# Designing a nanobody against a Rhodanobacteraceae DUF3247 family protein

This site on a DUF3247 family protein from Rhodanobacteraceae poses a problem of mixed chemistry. Its strands and loops present nonpolar side chains alongside charged groups and polar backbone, so a binder has to cover greasy surface while compensating the polar atoms it takes out of water. All structures and outcomes here are model predictions, and none comes from an experiment.

Target sequence: MGRIAEKVYTDPRDVARLERFVEELAINARVRVHTTSGVVEGVVMVTPTVQVFRDAADNEGINGTVKLEDARQPGWSGLVWLGDIERVEHLDSVTIGATRA

Starting nanobody: EVQLVESGGGLVQPGGSLRLSCAASGFAVSKYTVGWFRQAPGQEREFVALITGGWGRTDYSDSAKGRFTISRDNAKNTVYLQMNSLKPEDTGVYFCAAKRYMFPRYEPEDYDYWGQGTQVTVSS

Structure prediction before any mutation:
């Protein structure tokens, strides 16, 4: 039994888009993520990966999640589907414990 | 244009119930964190309850917890505050507020859009 997602992607351009978001969402990065469901500012808790999922109709495809923690309320976190992301903004010069480049 | 219109306020006896509505227009309410705040005369607006954009997770002030329930009806683009076991201390003007955001925010200053308010009066 595989993982379930509302949306799965098979078009190479969509898969490449998801993989690009993975590259933007390094652990400990402070980001503002714009999604089809709203905006979230948070810290990336775990580097996301793209994985195989099945949708409700049992179609197989790619998606993934990123877990973000609210910087203003530690312990408050949520999962964002990579497929729902419209864009990612980086919010400070300190990423993964390093000074801003 | 973003608009929020509160309704459902009124006069009720202690122990009674009211259901407030926050009808939204100009945006999909499901993409916004919507909060209810209340203000008694001479007081600052205080947080009552919220429902987050996206995930739809809820939180409550200590005074509201256990008595009030916030909910969202996406088809009607409306957020509700069901208020049970009302007390005189709940008296005030109730405002709904919205921010296009998915995490909870608890301060009035965090919110971008506000309704005009609806009066709730709890007295015998």
């Amino acid at each position: 039994m595989g993982r379930i997602a509302e949306k799965v992607y098979t078009d190479p351009r969509d898969v490449a888009r998801l993989e690009r978001f993975v590259e933007e969402l390094a652990i400990n990065a402070r980001v503002r993520v714009h999604t089809t469901s709203g905006v979230v500012e948070g810290v990336v808790m775990v580097t996301p990966t793209v994985q195989v999922f099945r949708d409700a109709a049992d179609n197989e495809g790619i998606n993934g999640t990123v877990k973000l923690e609210d910087a203003r309320q530690p312990g408050w976190s949520g999962l964002v589907w990579l497929g729902d992301i419209e864009r990612v903004e980086h919010l400070d010069s300190v990423t993964i414990g390093a000074t801003r480049a | 244009e973003v608009q929020l219109v509160e309704s459902g306020g009124g006069l009720v006896q202690p122990g009674g119930s009211l259901r407030l509505s926050c009808a939204a227009s100009g945006f999909a309410v499901s993409k916004y964190t919507v909060g209810w705040f209340r203000q008694a005369p001479g007081q600052e607006r205080e947080f009552v309850a919220l429902i987050t954009g996206g995930w739809g997770r809820t939180d409550y002030s200590d005074s509201a917890k256990g008595r009030f329930t916030i909910s969202r009806d996406n088809a009607k683009n409306t957020v509700y505050l069901q208020m049970n076991s009302l007390k005189p201390e709940d008296t005030g003007v109730y405002f709904c507020a919205a921010k296009r955001y998915m995490f909870p925010r608890y301060e009035p200053e965090d919110y971008d859009y506000w309704g005009q308010g609806t009066q709730v009066t709890v007295s015998s």

Numbering runs sequentially along each chain and follows no antibody scheme. Mutations are always in the nanobody, which meets the target through its three CDR loops. Each trial is built on and compared with the reference, the best design so far, initially the starting nanobody.

## 1. Met102Leu, Pro104Asp, Arg105Glu

In CDR3, Met102 lies against target Ser37, Gly38 and Val40, Pro104 rests on target Trp76, and Arg105 forms a salt bridge with target Asp70. The modelled interface deteriorates sharply, and no reliable pose emerges. Placing two carboxylates near Asp70 plausibly turns attraction into repulsion.

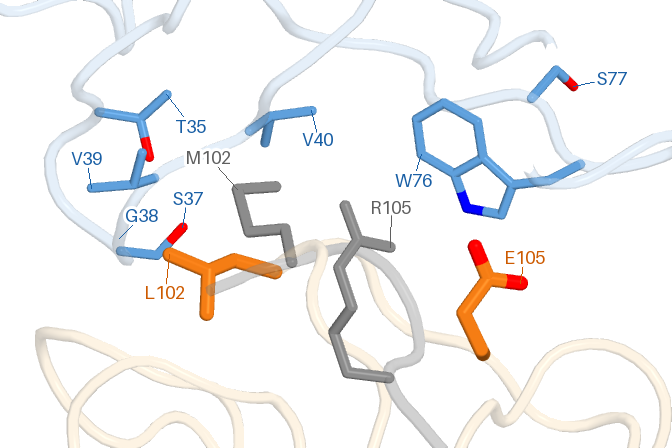
Met102Leu and Arg105Glu near target Val39, Val40 and Trp76, with old side chains gray, new ones orange and target residues blue. In every panel, a dashed line is a polar contact in that particular model; the discussion ignores those that don't recur across predictions.

## 2. Gly54Leu, Trp55Arg, Pro104Tyr

In CDR2, Gly54 grazes target Ser37, while Trp55 covers target Gly78 and Leu79 and hydrogen-bonds to the latter's backbone. Pro104 contacts target Trp76. The combination is predicted to impair binding severely. The nanobody cannot be placed with confidence, perhaps because charged arginine is a poor substitute for an indole on nonpolar surface.

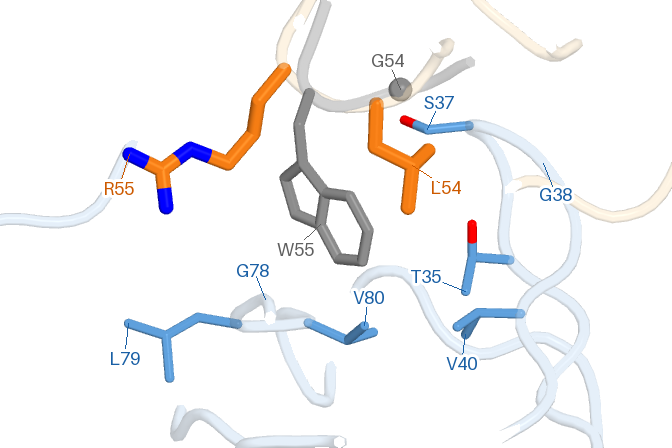
Trp55Arg and Gly54Leu overlaid on the reference pose, near target Ser37, Gly78 and Leu79.

## 3. Gly54Lys, Phe103Ile

Gly54 sits beside target Ser37, and Phe103 in CDR3 spans target Val40, Glu41, Leu68, Glu69, Asp70 and Ser77. This pair is computed to be highly unfavorable and yields no dependable pose. Isoleucine may be unable to fill the ring's place, and lysine may crowd CDR2.

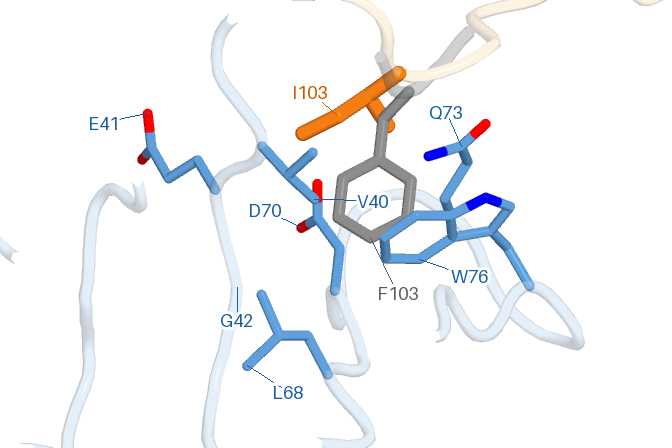
Phe103Ile among target Val40, Glu41, Leu68 and Asp70.

## 4. Lys31Ser, Trp55Phe, Tyr101Phe

Lys31 in CDR1, Trp55 in CDR2 and Tyr101 in CDR3 hydrogen-bond to the target backbone at Thr36, Leu79 and Glu41, respectively. With all three replaced, the modelled interface deteriorates greatly, leaving the new contacts uncertain. One possible cause is that Phe55 lacks both the breadth and the NH donor of tryptophan.

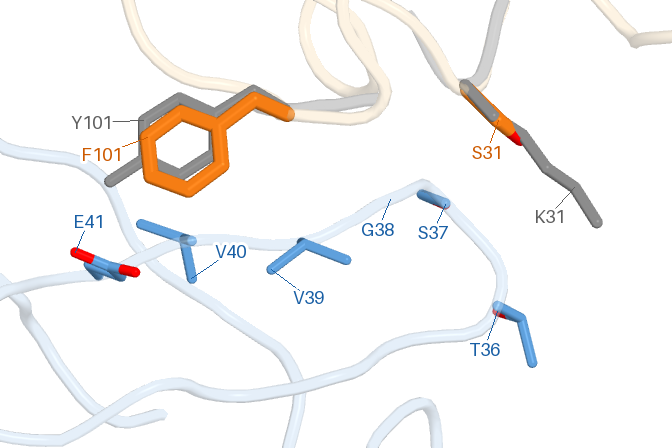
Tyr101Phe and Lys31Ser overlaid on the reference pose, beside target Thr36 through Glu41.

## 5. Gly53Thr, Phe103Trp, Asp110Tyr

Gly53 in CDR2 brushes target Ser37, Phe103 lies between target Val40 and Asp70, and Asp110 in CDR3 pairs with target Arg72. The mutations are predicted to impair binding heavily, with no trustworthy pose. Tyrosine cannot keep the salt bridge, and the added bulk at 53 and 103 may fit poorly.

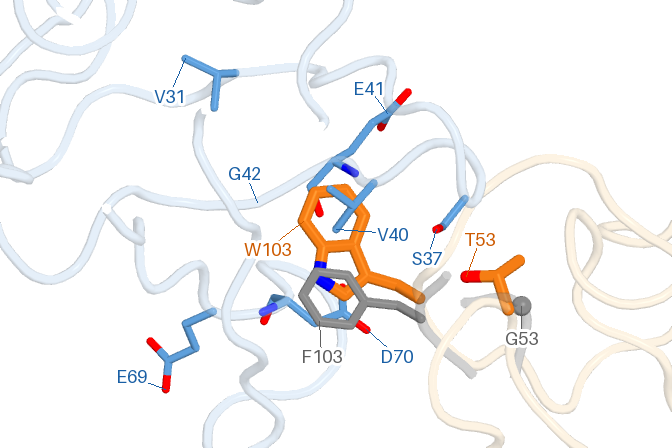
Phe103Trp and Gly53Thr overlaid on the reference pose, near target Ser37, Val40 and Asp70.

## 6. Gly53Ala, Trp55Phe, Tyr106Arg

Gly53 borders target Ser37, Trp55 bonds to the backbone of target Leu79, and Tyr106 in CDR3 leans on target Gln73. The computed result is very unfavorable, and the pose is unresolved. Losing the indole is again a candidate explanation, as is introducing positive charge near target Arg72.

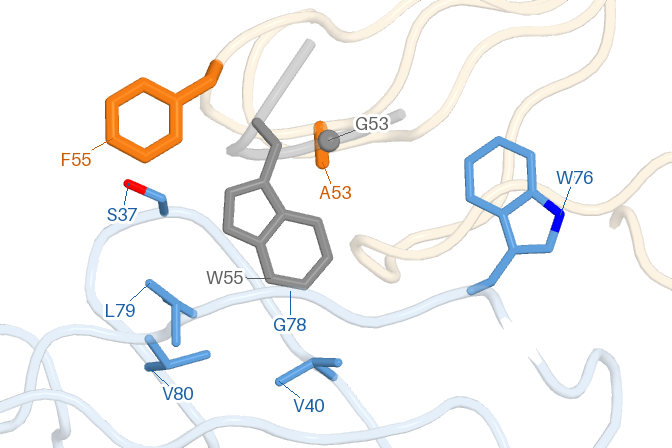
Trp55Phe and Gly53Ala with target Ser37, Gly78, Leu79 and Val80.

## 7. Phe103Ile, Arg105Tyr

Both original residues meet target Asp70, Phe103 through packing and Arg105 through a salt bridge. The modelled interface deteriorates drastically. No clear pose remains, which may reflect CDR3 giving up a broad aromatic contact and a charge pair at once.

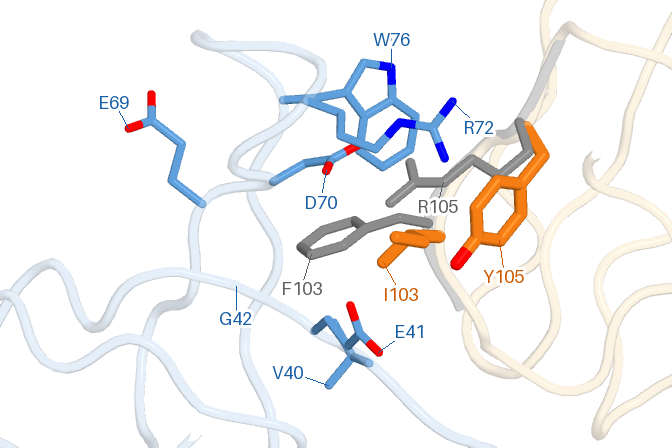
Phe103Ile and Arg105Tyr overlaid on the reference pose, near target Val40, Asp70 and Arg72.

## 8. Gly53Arg, Tyr101His

Gly53 makes marginal contact with target Ser37, and Tyr101 runs along target Val39, Val40 and Glu41. These substitutions are computed to be strongly unfavorable. Without a credible pose the cause is uncertain, though arginine may be too large for a position that held no side chain.

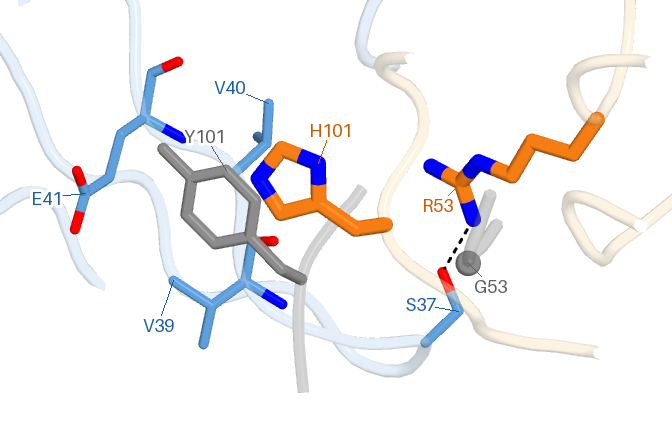
Tyr101His and Gly53Arg beside target Ser37, Val39, Val40 and Glu41.

## 9. Lys31Ser, Arg57Met, Asp59Pro

Lys31 bonds to the backbone of target Thr36 and touches Ser37. In CDR2, Arg57 lies on target Trp76 and bonds to the Ser77 backbone, while Asp59 has no stable partner on the target. The modelled interface improves, and all three mutations enter the reference.

Ser31 and Met57 keep the packing but lose those hydrogen bonds, and Pro59 just reaches Trp76. Trp55 gains target Val80 as Phe103 loses target Leu68. Nonpolar neighbors may suit the Trp76 ring better than charged ones, although no single mutation can be credited.

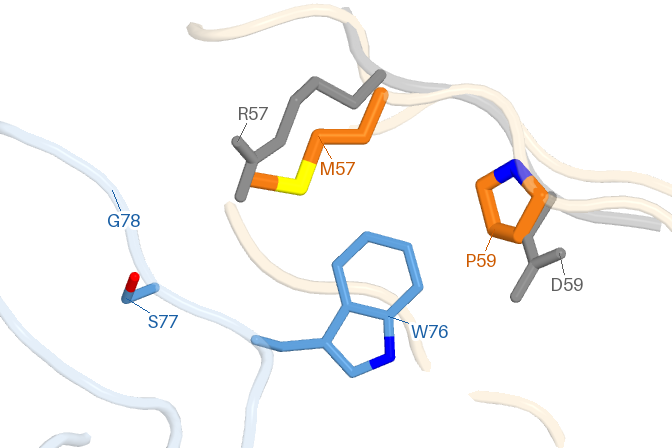
Arg57Met and Asp59Pro next to target Trp76, Ser77 and Gly78.

## 10. Met57Arg, Arg100Phe

Met57 rests on target Trp76, and Arg100 in CDR3 contacts target Gly38 and hydrogen-bonds to the Thr35 backbone. The pair is predicted to impair binding, so the reference stands.

Arg57 recovers its bond to target Ser77, and Phe100 meets target Gly38 and Val39 but cannot bond to Thr35. Among other shifts, Tyr106 gains a hydrogen bond to target Gln73 and Gly54 loses one to target Ser37. The missing Thr35 bond or the restored charge at 57 may outweigh the gains.

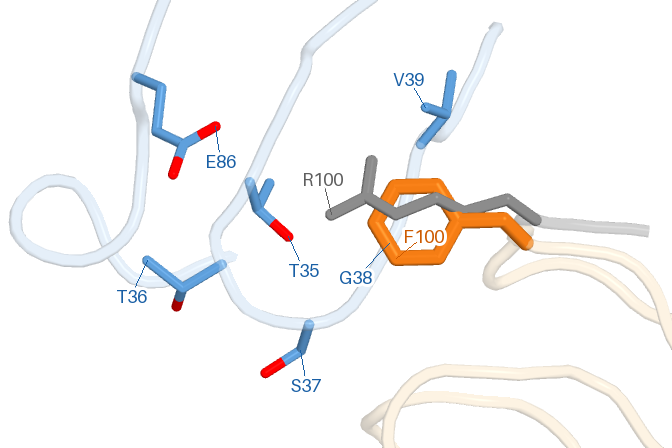
Arg100Phe with target Thr35, Gly38 and Val39.

## 11. Trp55Tyr, Arg100Ser

Trp55 now covers target Val40, Gly78, Leu79 and Val80, while Arg100 reaches the backbone of target Thr35. A large deterioration of the modelled interface follows, with no settled pose. Tyrosine probably cannot reproduce the indole's shape and donor position, and serine may be too short to reach Thr35.

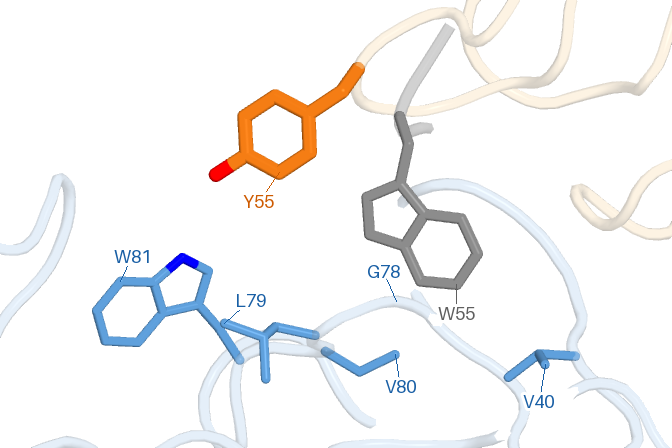
Trp55Tyr overlaid on the reference pose, against target Val40, Gly78, Leu79 and Val80.

## 12. Tyr101Ile, Pro104Phe

Tyr101 lies along target Val39 to Glu41. Pro104 sits on target Trp76, and its backbone hydrogen-bonds to target Gln73. Together the mutations are computed to be very unfavorable, and the new contacts cannot be assigned. Exchanging a compact, rigid proline for a bulky aromatic could distort CDR3.

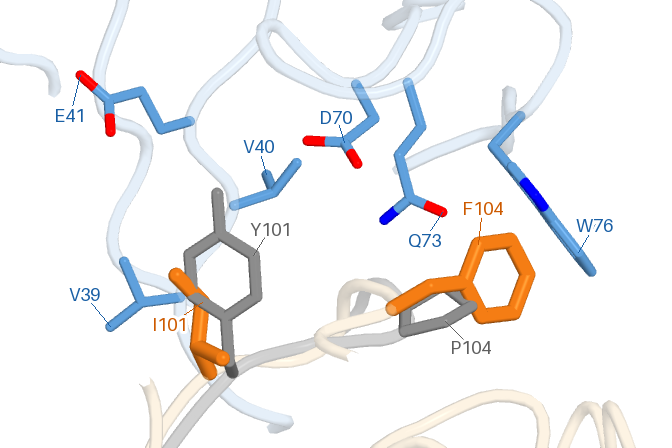
Pro104Phe and Tyr101Ile overlaid on the reference pose, near target Val39, Glu41, Gln73 and Trp76.

## 13. Trp55Ser, Phe103Asn

Both aromatics touch target Val40, with Trp55 extending to target Leu79 and Phe103 to target Asp70 and Trp76. Replacing them is predicted to impair binding greatly.

Ser55 makes no lasting contact. Asn103 hydrogen-bonds to target Asp70 and the Glu41 backbone and still touches Trp76, but binder Ser31, Gly54 and Arg100 lose contacts with target Ser37 or Thr35. The new polar bonds apparently do not repay the lost aromatic packing.

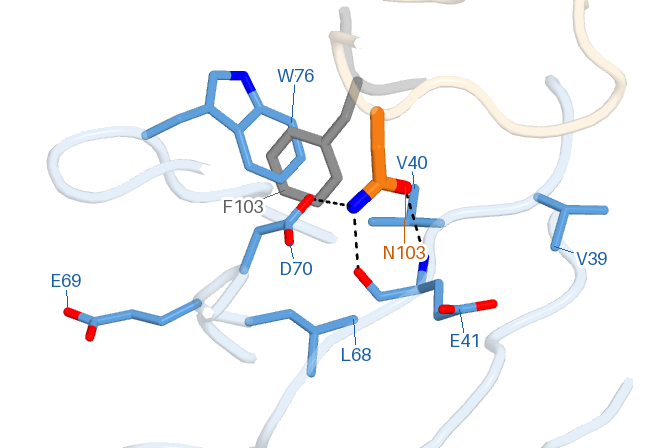
Phe103Asn among target Val40, Glu41, Asp70 and Trp76.

## 14. Gly53Ala, Tyr101Ile

Gly53 skims target Ser37, and Tyr101 covers target Val39 to Glu41, bonding to the Glu41 backbone. Here the modelled interface improves greatly, and the variant becomes the reference.

Ala53 still only skims Ser37, and Ile101 lightly touches Val39 and Glu41. Binder Ser31 and Gly54 lose their packing and hydrogen bond, respectively, with Ser37, and Trp55 loses target Val80. These contacts do not explain the gain. Both mutations appear in earlier unfavorable combinations (trials 6 and 12), which shows why a combined result cannot be assigned to each member.

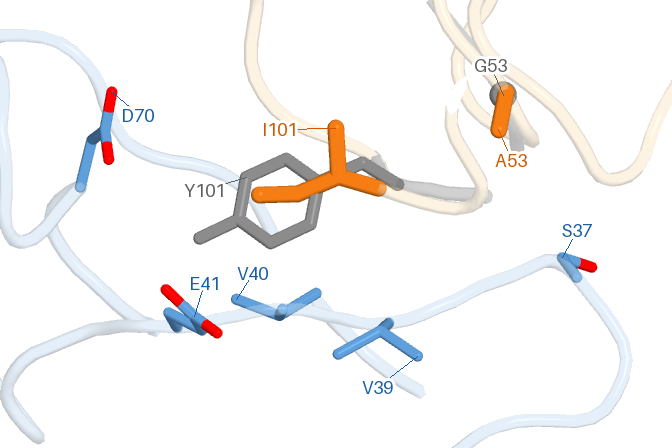
Tyr101Ile and Gly53Ala beside target Ser37, Val39 and Glu41.

## 15. Pro104Gln, Arg105Lys

Pro104 engages target Gln73 and Trp76, and Arg105 pairs with target Asp70 while lying against the like-charged target Arg72. The change is computed to be highly unfavorable and gives no reliable pose. Lysine preserves the charge, so arginine's geometry, proline's rigidity or both seem to matter.

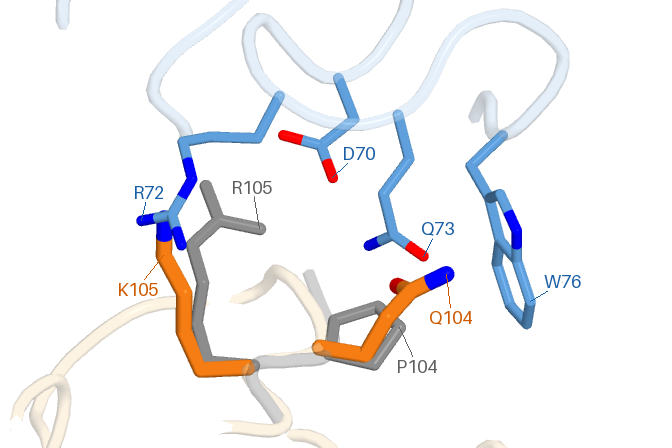
Pro104Gln and Arg105Lys overlaid on the reference pose, near target Asp70, Arg72, Gln73 and Trp76.

## 16. Ser31Gln, Ala53Met, Met102Thr

Ser31 and Ala53 lightly contact target Ser37. Met102 stretches over target Ser37 to Val40 and pairs backbone to backbone with Val39. The modelled interface deteriorates severely, and the placement is uncertain. Short, branched threonine probably covers less of the strand, while the longer side chains at 31 and 53 may crowd the target loop.

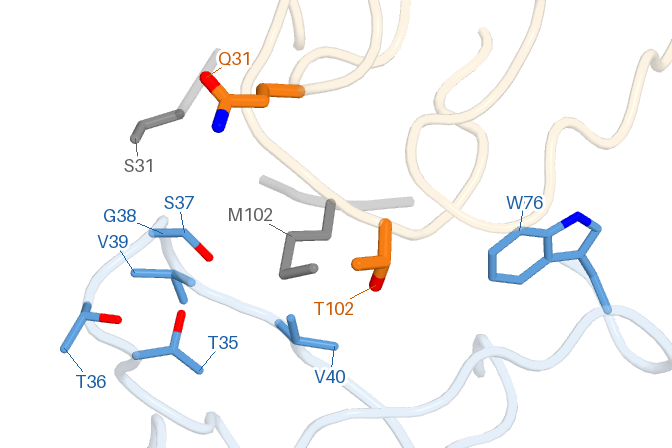
Met102Thr and Ser31Gln along target Thr35 through Val40.

## 17. Trp55Thr, Phe103His

Trp55 contacts target Val40, Gly78 and Leu79, and Phe103 contacts target Val40, Glu69, Asp70, Trp76 and Ser77. This pair is predicted to impair binding sharply, leaving no convincing pose. As in trial 13, smaller and more polar side chains seem unable to replace the two rings around Val40.

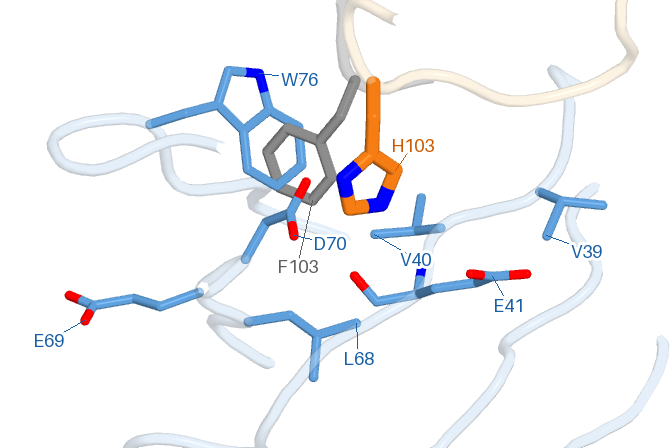
Phe103His among target Val40, Glu69, Asp70 and Trp76.

## 18. Lys99Leu, Tyr106Ile

Lys99 in CDR3 has no consistent target contact, whereas Tyr106 touches and hydrogen-bonds to target Gln73. The mutations are computed to be favorable, and both are kept.

Neither new residue holds a contact with the target, and Pro104 loses its bond to Gln73. However, Arg100 gains a backbone-to-backbone hydrogen bond with target Val39, and Ile101 settles against that valine. The benefit may be indirect, through a CDR3 shape that follows the strand more closely.

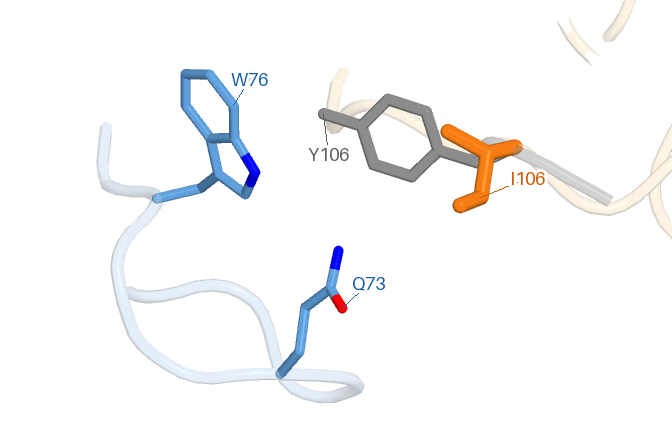
Tyr106Ile near target Gln73 and Trp76.

## The final design and what the target favors

The best design is that of trial 18, carrying Lys31Ser, Gly53Ala, Arg57Met, Asp59Pro, Lys99Leu, Tyr101Ile and Tyr106Ile. Its interface is modelled with confidence and improves greatly on the start.

Final sequence: EVQLVESGGGLVQPGGSLRLSCAASGFAVSSYTVGWFRQAPGQEREFVALITAGWGMTPYSDSAKGRFTISRDNAKNTVYLQMNSLKPEDTGVYFCAALRIMFPRIEPEDYDYWGQGTQVTVSS

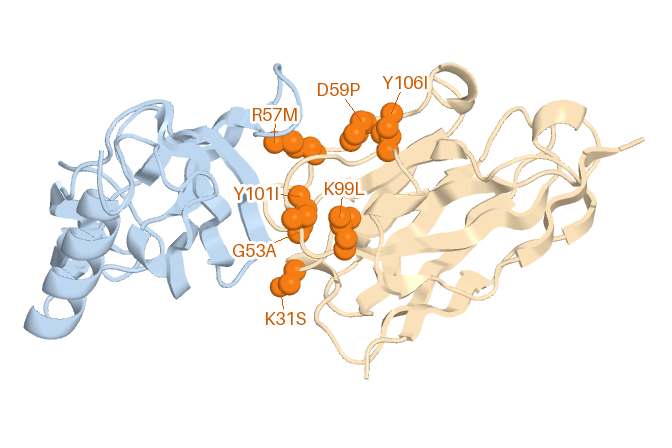
The final complex, with the target pale blue, the binder pale orange and side chains that differ from the start as orange spheres.

The predictions favor a nonpolar core around target Val40, made of tryptophan at binder position 55, methionine at 102 and phenylalanine at 103. Hydrogen bonds to the target backbone accompany it, from Trp55 to Leu79, from Ser31 to Thr36, from Arg100 to Thr35, and from the main chain of Arg100 and Met102 to Val39. Binder Met57, Pro59 and Pro104 give target Trp76 nonpolar surroundings, while Arg105 and Asp110 complement target Asp70 and Arg72.

The favored design also has small residues at 53 and 54 and aliphatic ones at 99, 101 and 106, even at the cost of some hydrogen bonds. The predictions argue against bulk at 53 or 54, against replacing the core residues, Arg100 or Pro104, and against disturbing either salt bridge. Because every trial changes several residues, each of these preferences is inferred from combinations.